Interviewer: The target is a putative transcriptional regulator from Lactobacillaceae, or one domain of it: MSSISEIAKQYNFSASAIRYYESQELIKIPRDESGQRFFDPKTKERIRLLVHLRQAGLSMAEMKNYLNHLQDHDYEVRLLEQSHKRLTDKIEQMKQTLNFLDYKIEYHKNSKTNEHVLN

The binder starts as this nanobody, numbered sequentially rather than by an antibody scheme: QVQLVESGGGVVQPGRSLRLSCAASGFTTNPDSMGWYRQAPGKQRELVASILVEDNYTNYADSVKGRFTISRDNSKNTMYLQMNSLKPEDTAVYYCATVTPAPNRGDVNFHWGQGTQVTVSS

Predicted complex (target, then binder):
């Protein structure tokens, strides 16, 4: 039986985040007879989903909308497409920055080589 | 640095009202939510009410639903908790808090005020 700390470590985030998501009603975590949180397979699956949705850049409001429309596949596709586009735009910006670095790296390599040849 | 300053606590009789205020400043990252938490002696700190910054969606602990109301003044970065029909069980230190995304985007950072005492007693 896993504690909240063990679950947090398993998914690489804090126990505070699990408690926060529970307080915002994004997850319902059952309790055992002693009143401690019980992390059954469905609860673990929901935690994985929440972590991935946040990593994909969904806001808290978007995550609530996603979870409130689980049976409306067209709605979910549209919501996820918005996040997909935002992420794609960020990747393109990062590619442009990487291209600049590639140029500067080659510039300095060629300048060093040219200086060595000229001297 | 984030600074949260609570005010409005005090000692009141059962059935009376109090209004708590929280002035927030010093944010470098927009918070996800703001809220009020409370801690009674010997108990864990618990959520009382929260409000999402993006859309003003509110959540309340079951024990305060219908009696407490959270609100924000968007222009002043100030949050309020109107506490009506107070009960002895509401006696606690009340903390203003904000929640911001952590560098690991699945994680969160809490920022806490110093707390204000609310005591409901005859």
């Amino acid at each position: 039986m896993s504690s909240i700390s063990e679950i947090a470590k398993q998914y690489n985030f804090s126990a505070s985040a699990i408690r926060y998501y529970e307080s915002q009603e994004l997850i319902k975590i059952p309790r055992d007879e002693s009143g401690q949180r019980f992390f059954d397979p469905k609860t673990k699956e929901r935690i994985r989903l929440l972590v991935h949705l946040r990593q994909a850049g969904l806001s808290m409001a978007e995550m609530k909308n996603y979870l409130n429309h689980l049976q409306d596949h067209d709605y979910e596709v549209r919501l996820l497409e918005q996040s997909h586009k935002r992420l794609t735009d960020k990747i393109e910006q990062m590619k442009q920055t990487l291209n600049f670095l590639d140029y500067k790296i080659e510039y300095h390599k060629n300048s060093k080589t040219n200086e060595h040849v000229l001297n | 640095q984030v600074q949260l300053v609570e005010s409005g606590g005090g000692v009141v009789q059962p059935g009376r009202s109090l209004r708590l205020s929280c002035a927030a400043s010093g944010f470098t990252t927009n918070p996800d939510s703001m809220g009020w938490y409370r801690q009674a002696p010997g108990k864990q700190r618990e959520l009382v009410a929260s409000i999402l910054v993006e859309d003003n969606y509110t959540n309340y602990a079951d024990s305060v639903k219908g009696r407490f109301t959270i609100s924000r003044d968007n222009s002043k970065n100030t949050m309020y908790l109107q506490m009506n029909s107070l009960k002895p069980e509401d006696t606690a230190v009340y903390y203003c808090a904000t929640v911001t995304p952590a560098p690991n985007r699945g994680d969160v950072n809490f920022h806490w005020g110093q707390g204000t005492q609310v005591t409901v007693s005859s």

Where does it sit?

Designer: On a mostly helical surface that includes target Tyr20, Gln24, Arg54 and Lys64, beside a target loop at Asn12 to Ser14. All structures and binding changes here are computed, not measured.

Interviewer: What do T29S, N56G and Y57S do to the binder?

Designer: Predicted binding is essentially unchanged. In CDR2, Tyr57 rests against target Lys64, while Ser57 hydrogen-bonds to it, perhaps an even trade. Binder positions 29 and 56 make no steady contact either way. The start remains our reference, the design each mutant is built on and compared with.

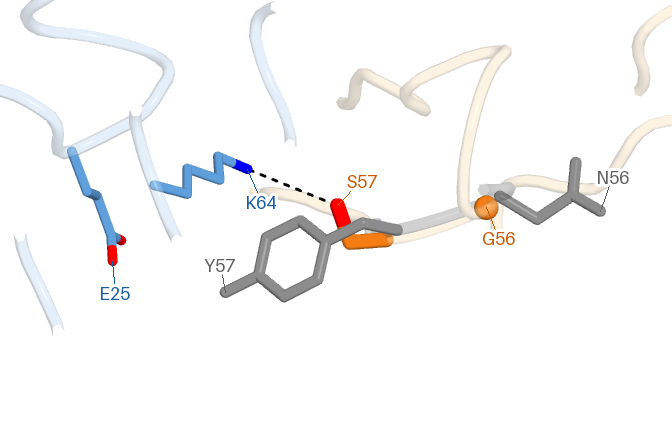
Y57S and N56G near target Glu25 and Lys64, with old side chains gray, new ones orange and target residues blue. Dashes in these pictures mark polar contacts in a single prediction; only those that persist from model to model count as bonds in the text.

Interviewer: And G106V with V108Q, in CDR3?

Designer: This mutant is predicted to bind more weakly. Gly106 has a backbone hydrogen bond to target Tyr21, and Val108 lies against target Ala17 and Tyr20. The mutant cannot be placed reliably, so crowding by valine or a polar glutamine on a nonpolar patch are only possibilities.

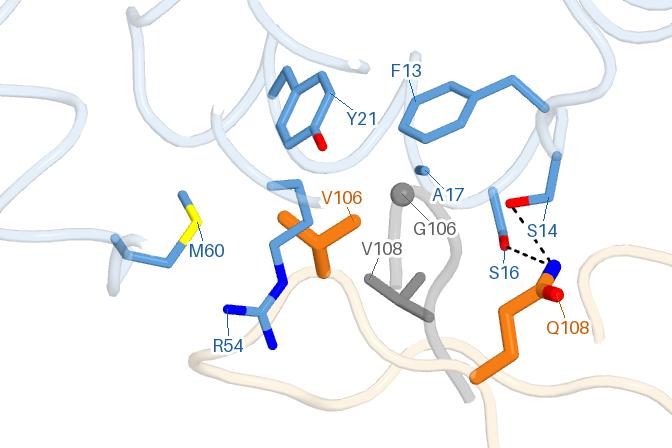
V108Q and G106V, with target residues including Phe13, Ala17 and Tyr21.

Interviewer: What about N59S and F110H?

Designer: Predicted binding is reduced. In the reference, CDR2's Asn59 hydrogen-bonds to target Gln24, and CDR3's Phe110 covers target Ser16 and Tyr20. Serine is shorter and histidine more polar, which might weaken either contact, but the mutant's placement is uncertain.

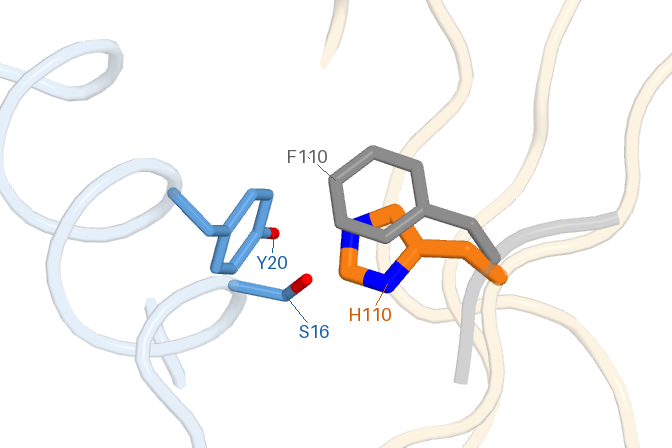
F110H overlaid on the reference pose, beside target Ser16 and Tyr20.

Interviewer: How do S33D, E54I and D107G fare?

Designer: They bring a predicted loss. Each original side chain makes a hydrogen bond: Ser33 to target Tyr20, Glu54 to target Ser59, and Asp107 to target Ser14. With all three CDRs altered and no dependable structure, I cannot single out a cause.

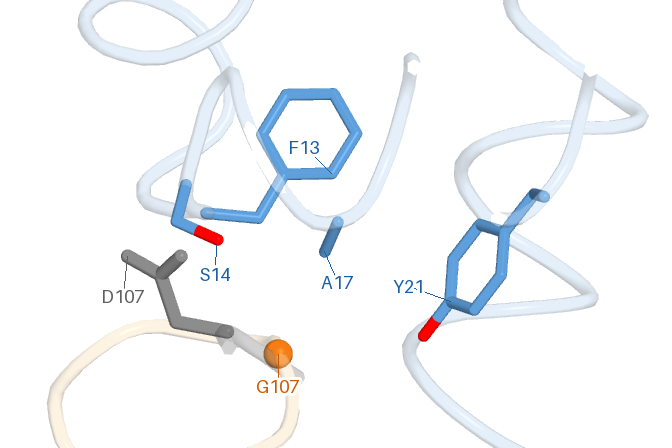
D107G, with target Phe13, Ser14, Ala17 and Tyr21.

Interviewer: Take P101Q and G106A, both in CDR3.

Designer: This mutant is predicted to bind more tightly and becomes the reference. Pro101 only grazes target Arg54, whereas Gln101 hydrogen-bonds to target Tyr21 and Arg54. Ala106 nestles against target Phe13, Val51 and Arg54, suggesting room for a methyl group. Together they apparently outweigh the lost salt bridge between binder Asp32 and target Arg54.

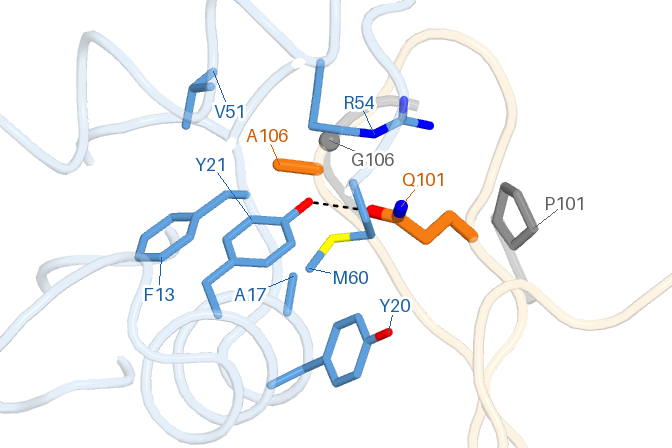
G106A and P101Q, with target residues including Phe13, Tyr21, Val51 and Arg54.

Interviewer: What follows from D32L and R105P?

Designer: A predicted gain, so both are kept. In CDR1, Asp32 hardly reaches target Tyr20, while Leu32 packs against it, plausibly a better partner for an aromatic ring. Pro105 retains Arg105's backbone hydrogen bond to target Arg54, leans on target Gln55 and may stiffen CDR3. Gln101 does lose its bond to target Tyr21.

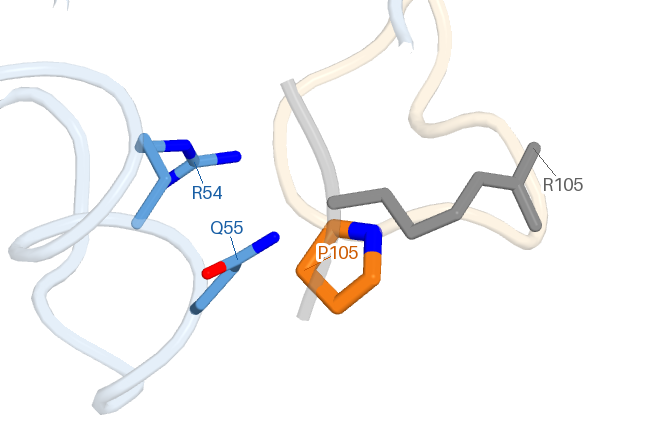
R105P beside target Arg54 and Gln55.

Interviewer: And N59R, V99W and V108M?

Designer: That is expected to be a much weaker binder. Val99 and Val108 both touch target Tyr20, and Asn59 bonds to the backbone of target Ser23. All three replacements are larger and may not fit, though no trustworthy pose shows this.

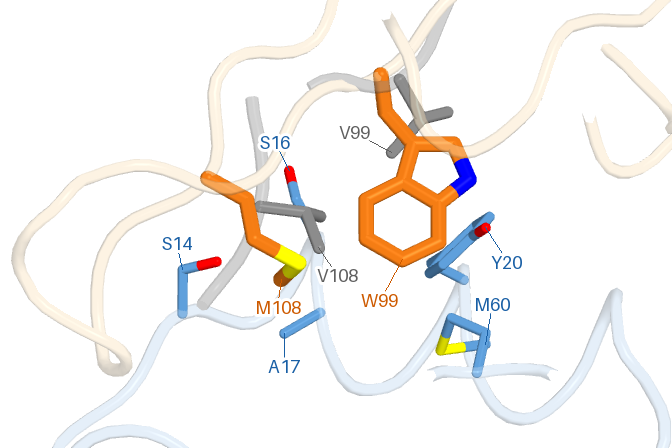
V108M and V99W overlaid on the reference pose, near target Ala17 and Tyr20.

Interviewer: What about D55N, Y57W and F110W?

Designer: Predicted binding is improved, making this the reference. Trp110 keeps phenylalanine's contacts, reaches target Arg19 and hydrogen-bonds to the backbone of target Ser16; tryptophan offers a broader ring and an NH donor. Trp57 lies on target Lys64 as tyrosine does, while Asn55 gives up a salt bridge to that lysine. Trp110 is a plausible contributor, but its effect is not isolated.

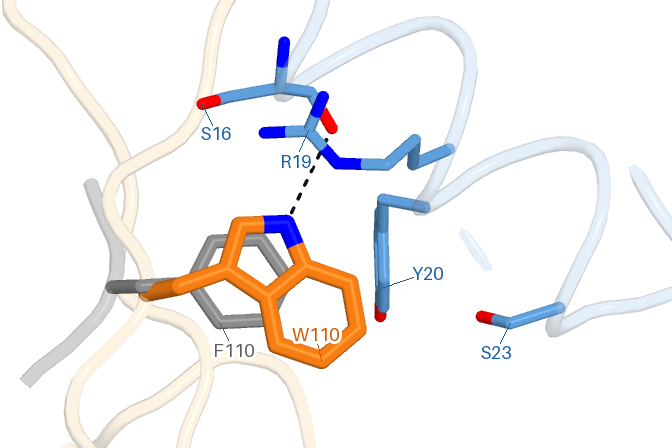
F110W, with target Ser16, Arg19, Tyr20 and Ser23.

Interviewer: How do S33N, L52W and W57K compare?

Designer: The mutant is predicted to bind more weakly. Asn33 and Trp52 both hydrogen-bond to target Gln24, but Ser33's bond to target Tyr20 disappears, as does Leu32's packing there. Lys57 loses the contact with target Lys64, possibly through charge repulsion.

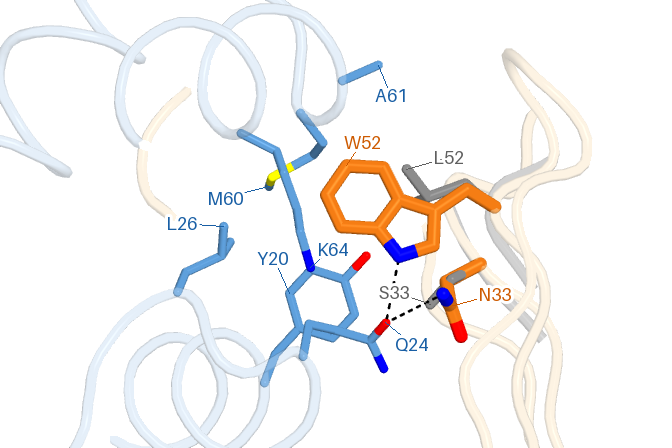
L52W and S33N, with target residues including Tyr20, Gln24 and Met60.

Interviewer: And L32T with W110L?

Designer: A large predicted loss. Leu32 and Trp110 both press on target Tyr20, so smaller side chains may leave it poorly covered. That is inference, since the mutant has no reliable placement.

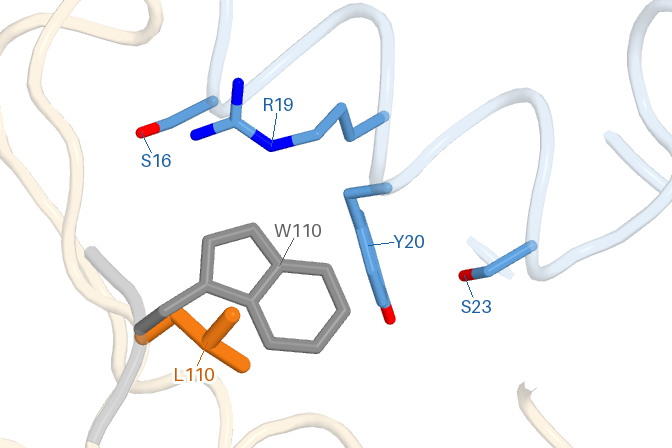
W110L overlaid on the reference pose, with target Ser16, Arg19, Tyr20 and Ser23.

Interviewer: What do L52Y and W110M do?

Designer: Predicted binding is reduced. Tyr52 keeps leucine's contacts with target Met60 and Ala61 and adds a hydrogen bond to target Gln24. Met110, however, retains only target Tyr20, losing target Ser16 and Arg19. Binder Leu32, Ser33 and Trp57 also lose packing.

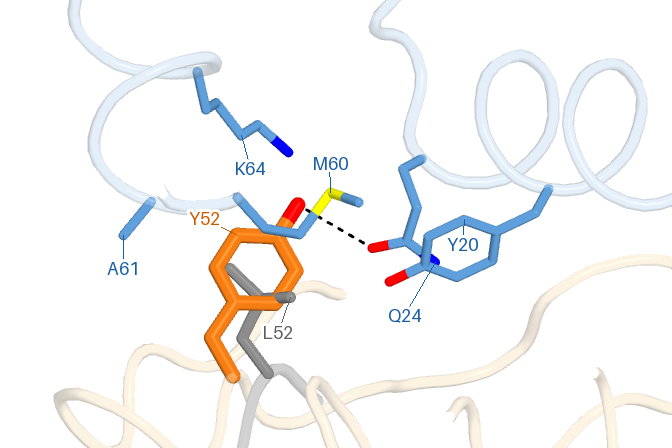
L52Y, with target Tyr20, Gln24, Met60, Ala61 and Lys64.

Interviewer: Take Q101L and A106F.

Designer: This is expected to be a weaker binder. Leu101 cannot make glutamine's hydrogen bond to target Arg54. Phe106 finds contacts with target Phe13, Arg54 and Gln55, but Asn104 and Asp107 lose their bonds to the target loop's backbone, perhaps displaced by the ring.

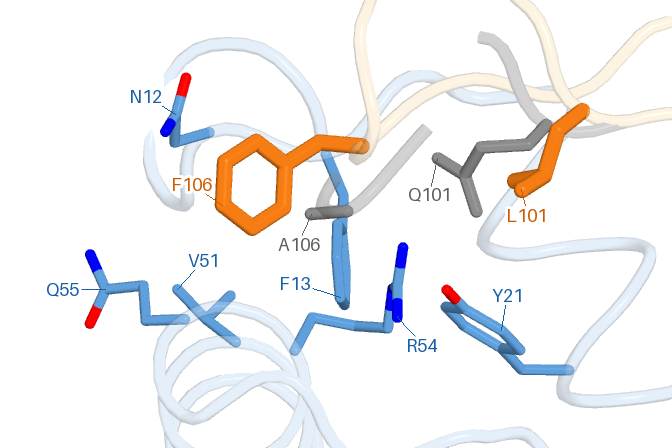
A106F and Q101L, with target residues including Phe13, Arg54 and Gln55.

Interviewer: What about N59T and N104Y?

Designer: The pair is predicted to bind more tightly and joins the reference. Thr59 stays against target Glu25 and swaps a hydrogen bond to target Ser23's backbone for one to target Lys64. Tyr104 packs against target Asn12 instead of bonding to its backbone. These exchanges do not clearly explain the gain, though Leu47 and Ala106 also add packing.

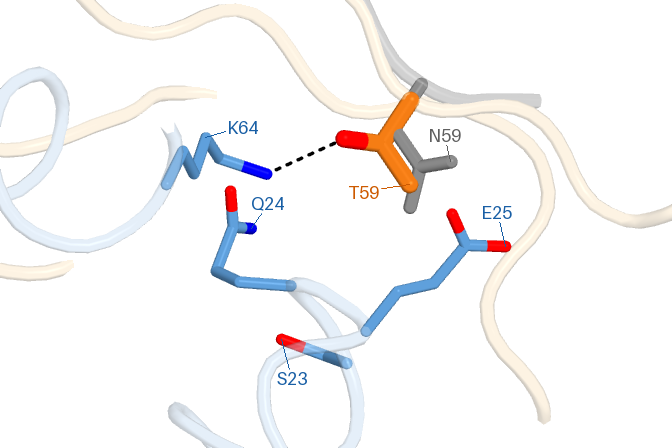
N59T, with target Ser23, Gln24, Glu25 and Lys64.

Interviewer: And S33G with V99T?

Designer: Predicted binding is sharply reduced. Gly33 lacks the hydroxyl that bonds to target Tyr20 and scarcely contacts it. Thr99 still touches that tyrosine but is more polar than valine. Leu32 also loses target Tyr20, and Trp110 loses target Arg19, suggesting the whole patch loosens.

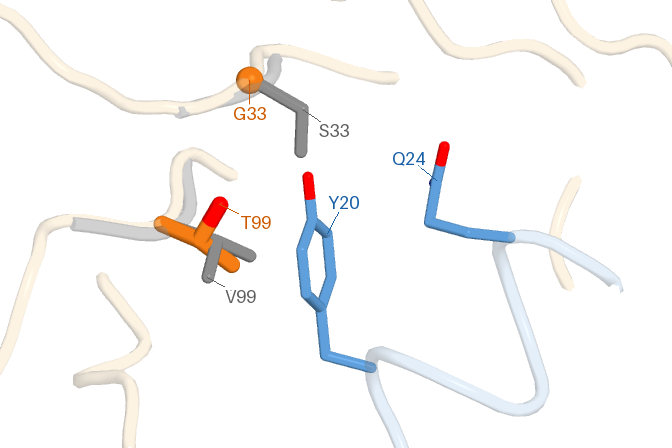
S33G and V99T beside target Tyr20 and Gln24.

Interviewer: How do Y104L and D107S fare?

Designer: The mutant is predicted to bind far more weakly. Leu104 loses the contact with target Asn12. Ser107 keeps a hydrogen bond to target Ser14's backbone, but lacks aspartate's bond to that residue's side chain and its packing on target Phe13 and Ser14. CDR3 probably holds the target loop less well.

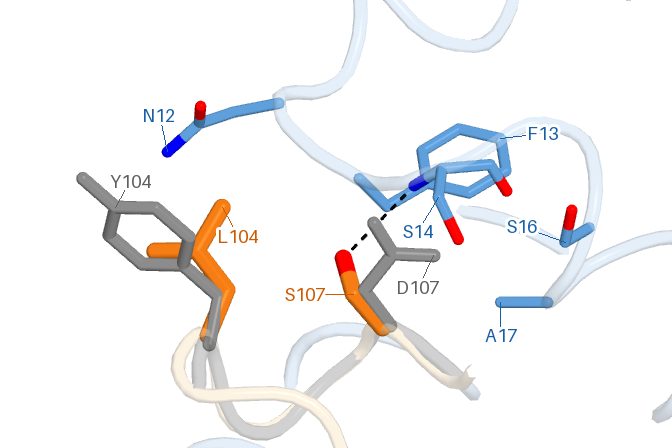
D107S and Y104L, with target residues including Asn12, Phe13 and Ser14.

Interviewer: Which design is best overall?

Designer: The one carrying D32L, D55N, Y57W, N59T, P101Q, N104Y, R105P, G106A and F110W. Its interface is confidently modelled, and it is predicted to bind far more tightly than the start: QVQLVESGGGVVQPGRSLRLSCAASGFTTNPLSMGWYRQAPGKQRELVASILVENNWTTYADSVKGRFTISRDNSKNTMYLQMNSLKPEDTAVYYCATVTQAPYPADVNWHWGQGTQVTVSS

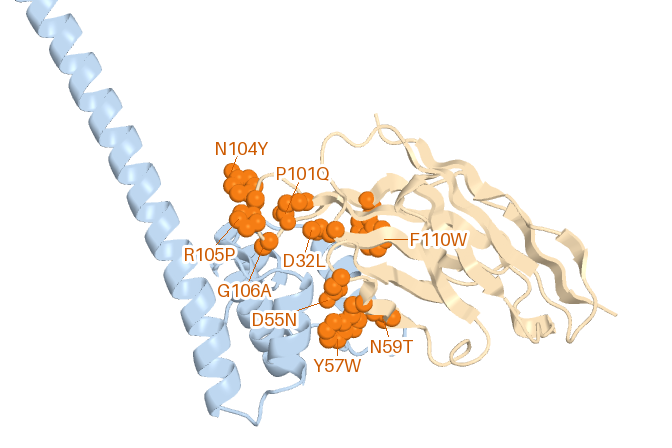
The final complex, with the target pale blue, the binder pale orange and side chains that differ from the start as orange spheres.

Interviewer: So what does this target want from a binder?

Designer: The predictions favor surrounding target Tyr20 with nonpolar Leu32, compact Val99 and Val108, hydrogen-bonding Ser33 and broad Trp110. Along the target loop they favor aromatic Tyr104, small Ala106 and the hydrogen bonds of Asp107, with polar Gln101 reaching target Arg54 nearby. In CDR2, Leu52, Trp57 and Thr59 gather around target Lys64.

They disfavor extra bulk at binder positions 52, 99, 106 and 108, smaller side chains at 107 and 110, and giving up the hydrogen bonds of Ser33 or Gln101. Because the substitutions come in groups, each single-position preference remains an inference.